Antibody substitutions against a Methyloligella KTSC domain-containing protein

The starting design is an antibody Fv that sits across a helix and nearby loops of its target, a KTSC domain-containing protein from Methyloligella. All structures and binding effects here come from computation rather than measurement.

Target: MPYVNSGSIVYVEHDAKRSTMEITFRDVGTFTFHGVSEEVYLAFLDAPSQGRFYSDHIRQNYPSTFAGSVIEPMRSVPVFAS

Starting design: VH: EVQLQESGPGLVKPSETLSLTCTVSGFSVRRNGISWVRQPPGKGLEWLGVMRILGTANYNSVFKSRLTISKDNSKNQVSLKLSSVTAADTAVYYCARKRQIGGILDYWGQGTLVTVSS VL: DIVLTQSPDSLAVSLGERATINCRASESVTGDDGIALHWFQQKPGQPPKLLIYRASDRASGIPDRFSGSGSRTDFTLTISSLQAEDVAVYYCHQFNKIPSTFGGGTKVEIK

Numbering is sequential along each chain. Heavy-chain R30 and R31 form salt bridges with target E38, and heavy-chain R52 forms one with target D46. Heavy-chain I53 and L54 cover the same helix around target L42, while heavy-chain Q100 and I101 reach target L45, Q50 and I9. Light-chain D33 hydrogen-bonds to target G7, S49, Q50 and G51, and light-chain D32 and D57 pair with target R52 and R26, respectively. Each round modifies the parent sequence, the best design so far, and is compared with it.

Round 1. What happens with heavy-chain R52E and light-chain D33E/G34R/I35P?

Prediction: Affinity is predicted to decrease sharply, and the complex cannot be modelled reliably. Heavy-chain E52 would put a negative charge where arginine paired with target D46. The light-chain substitutions also remodel the CDR-L1 stretch that hydrogen-bonded to target S6, G7 and S49, so either region could be responsible.

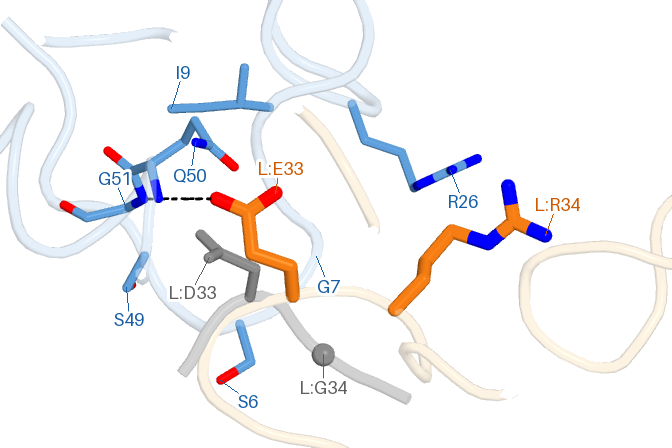
Light-chain D33E/G34R near target S6, G7 and S49, with old side chains gray, new ones orange and target residues blue. Throughout, dashed lines are the polar contacts of just the one model drawn; the text goes by what most predictions agree on, which may be fewer bonds.

Round 2. How does heavy-chain R99N, in CDR-H3, compare?

Prediction: It is predicted to bind better and becomes the parent sequence. Neither arginine nor asparagine holds a steady target contact here. Heavy-chain I101 gains packing against target V12, while light-chain D33 loses its packing against target Q50, so the benefit may be indirect, through the loop's shape.

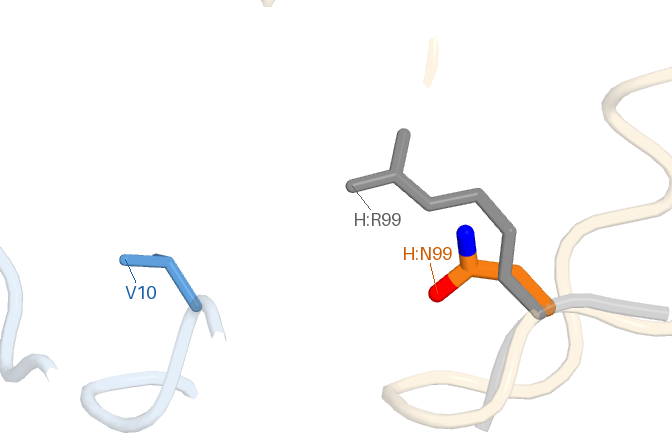
Heavy-chain R99N with target V10.

Round 3. What follows from heavy-chain R52L/L54I with light-chain G31A/D57G?

Prediction: The predicted effect is strongly negative. Heavy-chain L52 still lies against target D46 but cannot form a salt bridge, and light-chain G57 gives up the one to target R26. Heavy-chain I54 keeps contact with target L42, and light-chain A31 makes no lasting contact. The pose shifts, and the lost charge pairs are plausible causes.

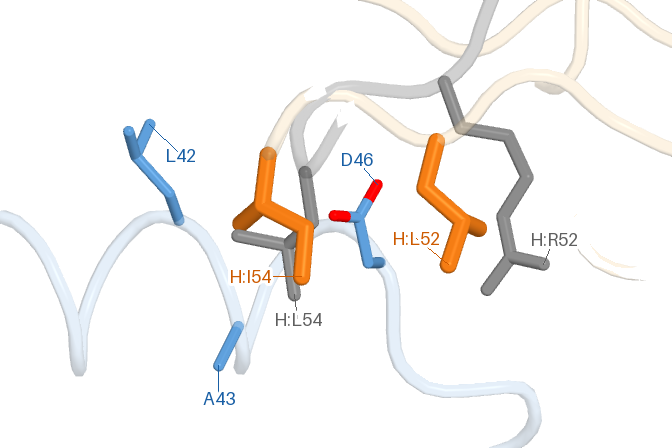
Heavy-chain R52L/L54I beside target L42, A43 and D46.

Round 4. How does heavy-chain I101L fare with light-chain D33R?

Prediction: Predicted affinity decreases. Heavy-chain L101 trades target I9, V12 and F44 for Y11. Light-chain R33 only grazes target S6 and G7, losing aspartate's hydrogen bonds to target S49, Q50 and G51. A short carboxylate can accept bonds from backbone amides as arginine cannot, which may explain the loss.

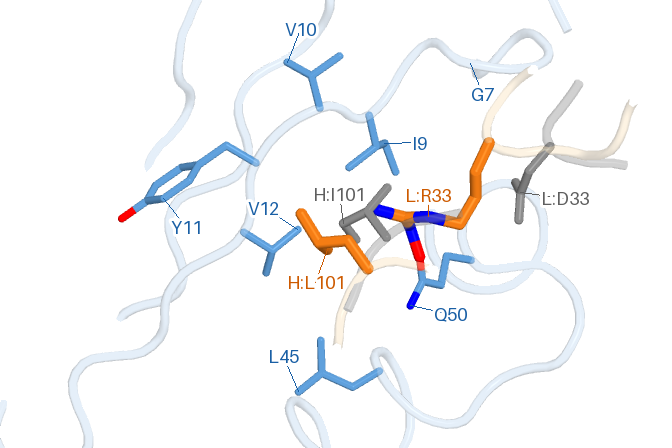
Heavy-chain I101L and light-chain D33R near target G7, I9, Y11, V12 and Q50.

Round 5. What does heavy-chain L54F do in CDR-H2?

Prediction: The design is inferior by the score. Phenylalanine keeps leucine's contacts with target L42 and D46 and adds target A43. The contacts do not explain the decline, though a rigid ring may fit this helix face less well.

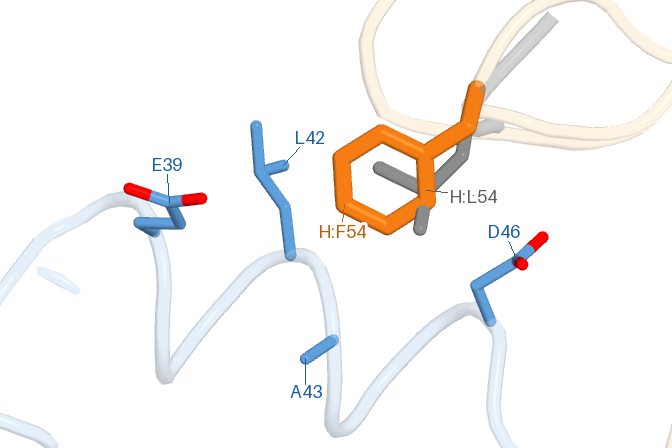
Heavy-chain L54F against target L42, A43 and D46.

Round 6. What about heavy-chain R52D with light-chain D33S?

Prediction: This pair is predicted to bind much worse, with no dependable placement on the target. Heavy-chain D52 would face the like charge of target D46, and light-chain S33 lacks the carboxylate that sat by target S49, Q50 and G51. Their separate costs are unknown.

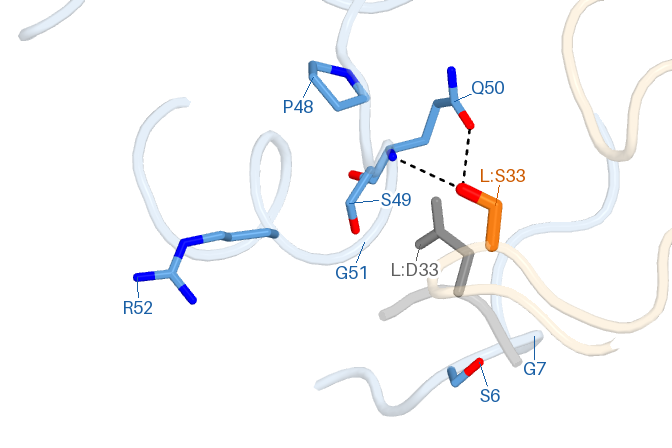
Light-chain D33S near target S49, Q50 and G51.

Round 7. What comes of heavy-chain R31Y/R52S with light-chain G31P/R54G?

Prediction: Predicted affinity decreases steeply, and the binding geometry is uncertain. The heavy-chain substitutions remove arginines that paired with target E38 and D46, a likely cost. Light-chain G54 removes a positive charge near target R26, and light-chain P31 stiffens CDR-L1 at a position that had no stable contact.

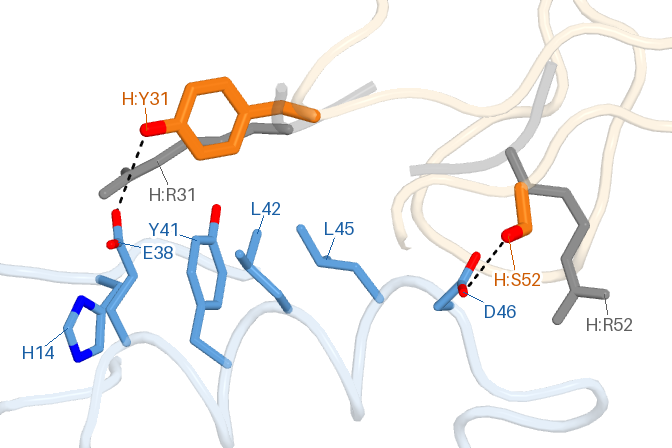
Heavy-chain R31Y/R52S along target E38, Y41, L42 and D46.

Round 8. How do heavy-chain R31H/I101L and light-chain D33T/G34T perform together?

Prediction: The predicted effect is negative. Heavy-chain H31 offers target E38 a hydrogen bond in place of a salt bridge, and heavy-chain L101 meets target V10, Y11 and V12. Light-chain T33 leaves the target's S49 region for N5 and S6, while light-chain T34, like glycine, only brushes the target. The new polar contacts may be poorer replacements for the old.

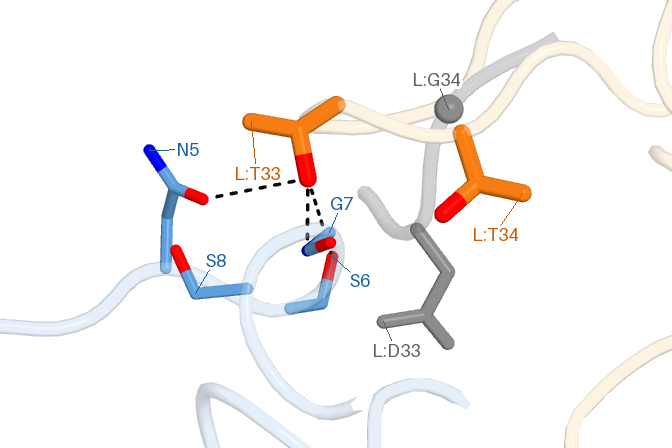
Light-chain D33T/G34T near target N5, S6 and G7, with the old binder laid onto the new pose.

Round 9. What is the effect of heavy-chain I53Q with light-chain D33G?

Prediction: The variant is far inferior by the score. Heavy-chain Q53 keeps target L45 but loses target L42 and the backbone hydrogen bond to target D46. Light-chain G33 has no side chain to bond with target S49, Q50 or G51. A nonpolar patch and a polar anchor are disrupted together, and both may contribute.

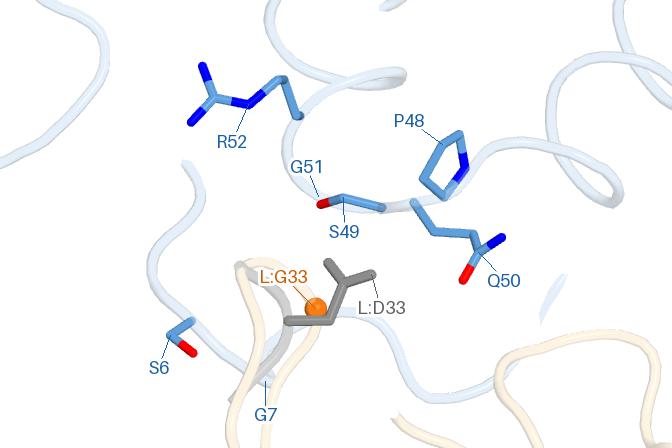
Light-chain D33G beside target S49, Q50 and G51.

Round 10. Where does heavy-chain Q100V leave the design?

Prediction: Predicted affinity is essentially unchanged, so the parent sequence stays. Valine gives up glutamine's hydrogen bond to target Y41, keeps target L45 and adds packing against target Q50, while heavy-chain I101 loses target V12. These gains and losses seem to cancel.

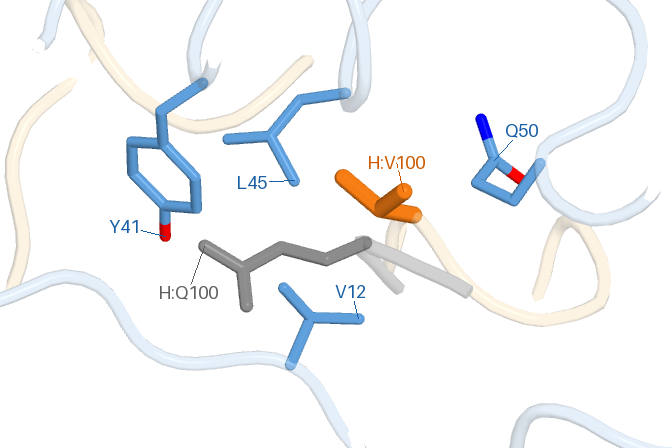
Heavy-chain Q100V among target V12, Y41, L45 and Q50.

Round 11. What results from heavy-chain R30W/R31V/I101W/G102M?

Prediction: The predicted effect is large and negative, and no trustworthy complex emerges. The CDR-H1 substitutions remove the arginines that paired with target E38. In CDR-H3, tryptophan and methionine add bulk near target I9, V12 and Q50, where they may be hard to accommodate.

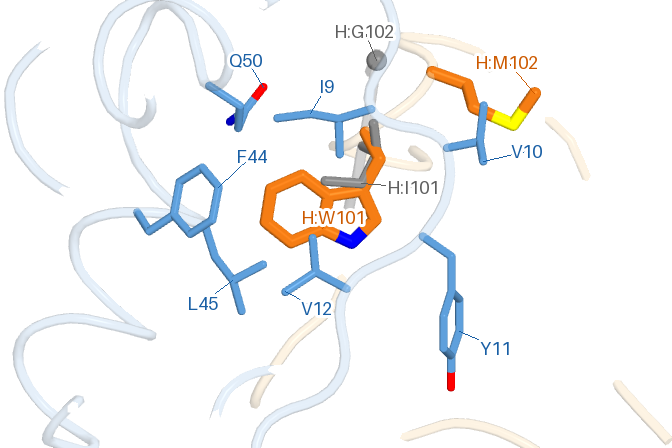
Heavy-chain I101W/G102M near target I9, V12, F44 and Q50.

Round 12. How does heavy-chain R30Y/R52K/Q100L/I101V compare?

Prediction: It is predicted to bind worse. Heavy-chain Y30 rests on target E38 and L42 without a salt bridge. Heavy-chain K52 stays positive yet scarcely reaches target D46, suggesting that arginine's length and shape matter too. Heavy-chain L100 adds target V12 and Q50 but loses the bond to target Y41, and heavy-chain V101 exchanges its predecessor's partners for target V10.

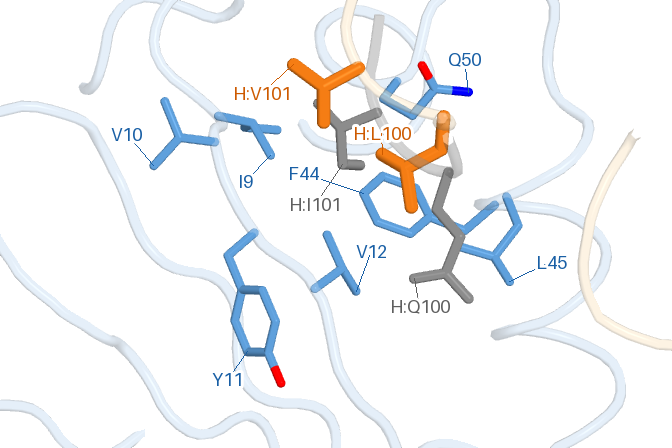
Heavy-chain Q100L/I101V near target V10, V12, L45 and Q50.

Round 13. What happens with light-chain G31Y/R54L?

Prediction: Predicted affinity decreases. Light-chain L54 removes the like charge near target R26 and contacts target N5, while light-chain Y31 skims target N5 and S49. However, the pose shifts and light-chain D33 loses its hydrogen bonds to target S49 and Q50, which may outweigh any relief from repulsion.

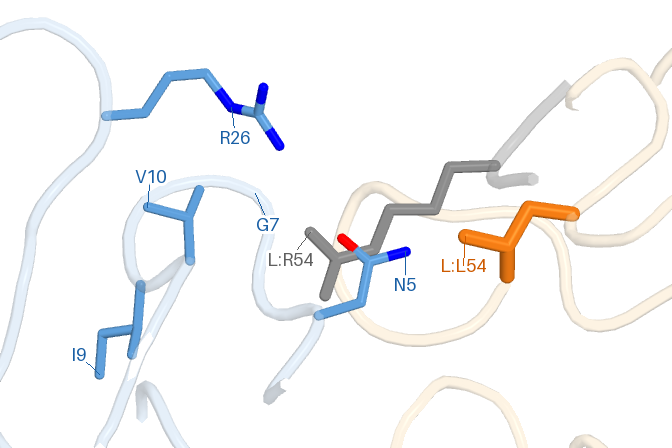
Light-chain R54L near target N5 and R26.

Round 14. What does heavy-chain L54Y do alongside light-chain G34L?

Prediction: The pair is predicted to bind far worse, and its position on the target is unresolved. Tyrosine puts a ring by target L42 and D46, as phenylalanine did in round 5. Leucine adds a side chain where glycine lay near target S6 and G7. Crowding at either site is possible.

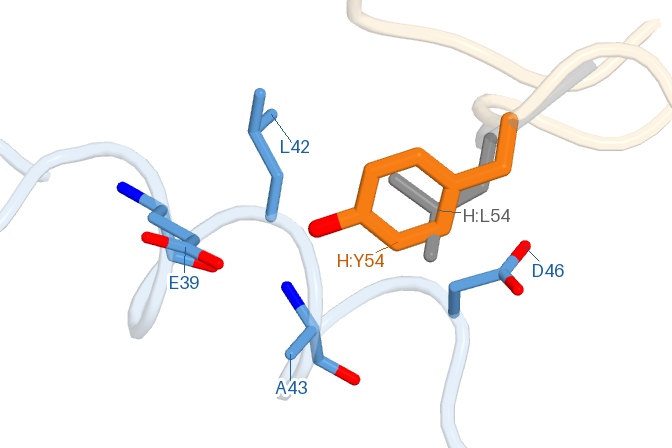
Heavy-chain L54Y beside target L42, A43 and D46.

Round 15. How does heavy-chain G33M/I101L fare?

Prediction: Predicted affinity increases, and both substitutions enter the parent sequence. Heavy-chain M33 reaches from CDR-H1 to target D46, where glycine had no steady contact. Heavy-chain L101 keeps target I9 and V12, replacing F44 with Y11 and Q50. New hydrogen bonds join heavy-chain R52 to the backbone of target D46 and the backbone of light-chain G31 to target S6. Neither substitution is tested alone, but I101L's setbacks in rounds 4 and 8 may reflect its companions, which included replacements of light-chain D33.

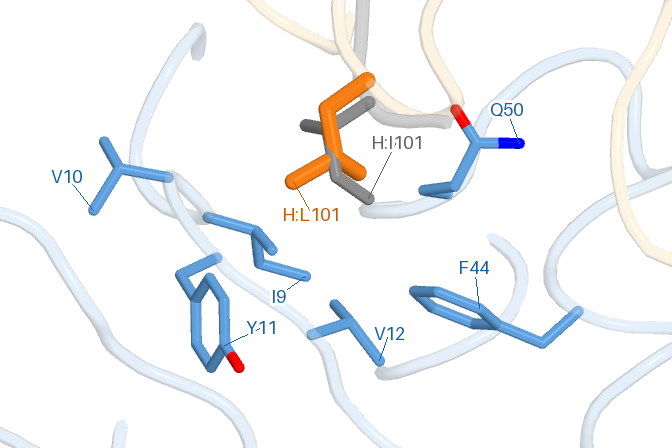
Heavy-chain I101L among target I9, Y11, V12 and Q50.

Round 16. What follows from heavy-chain N99R/Q100V/I104P/D106V?

Prediction: The design is superior by the score and becomes the parent sequence. The pose shifts, and CDR-H3 engages the target's C-terminal tail. The restored heavy-chain R99 hydrogen-bonds to target Y41 and S82 and the backbones of target V12 and V77. Heavy-chain V100 adds target Q50, V79 and F80. Heavy-chain P104 meets target F80, and heavy-chain V106 meets target A81 and S82, both from previously unengaged positions.

Light-chain Y53 also gains target F80, although heavy-chain L101 loses target I9, Y11 and Q50. Since removing R99 helped earlier and Q100V alone was neutral, the gain probably depends on the combination, with a more nonpolar loop accommodating the tail.

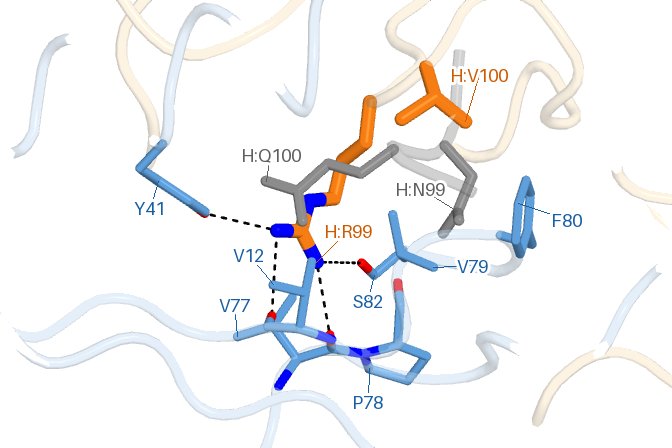
Heavy-chain N99R/Q100V with target V12, Y41, V77, V79, F80 and S82.

The best design overall comes from round 16 and is predicted to bind far better than the start, with a confidently modelled interface. It carries heavy-chain G33M/Q100V/I101L/I104P/D106V and an unchanged light chain.

Final design: VH: EVQLQESGPGLVKPSETLSLTCTVSGFSVRRNMISWVRQPPGKGLEWLGVMRILGTANYNSVFKSRLTISKDNSKNQVSLKLSSVTAADTAVYYCARKRVLGGPLVYWGQGTLVTVSS VL: DIVLTQSPDSLAVSLGERATINCRASESVTGDDGIALHWFQQKPGQPPKLLIYRASDRASGIPDRFSGSGSRTDFTLTISSLQAEDVAVYYCHQFNKIPSTFGGGTKVEIK

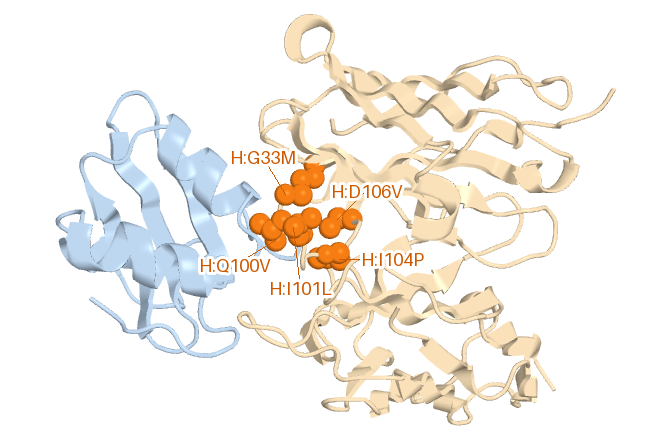
The whole final complex, with the target pale blue, the binder pale orange and side chains that differ from the start as orange spheres.

Against this target, the predictions favor arginines at heavy-chain 30, 31 and 52 facing the acidic target E38 and D46, with aliphatic side chains at heavy-chain 33, 53 and 54 along the same helix. They favor aspartate at light-chain 33 for the hydrogen bonds around target S49, glycine at light-chain 34, and the retained acids at light-chain 32 and 57 opposite target R52 and R26. For the target's tail, they favor compact nonpolar residues at heavy-chain 100, 104 and 106 together with arginine at 99.

The predictions argue against aromatic rings at heavy-chain 54, and against replacing heavy-chain R52 or light-chain D33, even with similar residues. Every design replacing either anchor fares worse, though always alongside other substitutions, so their individual importance remains an inference.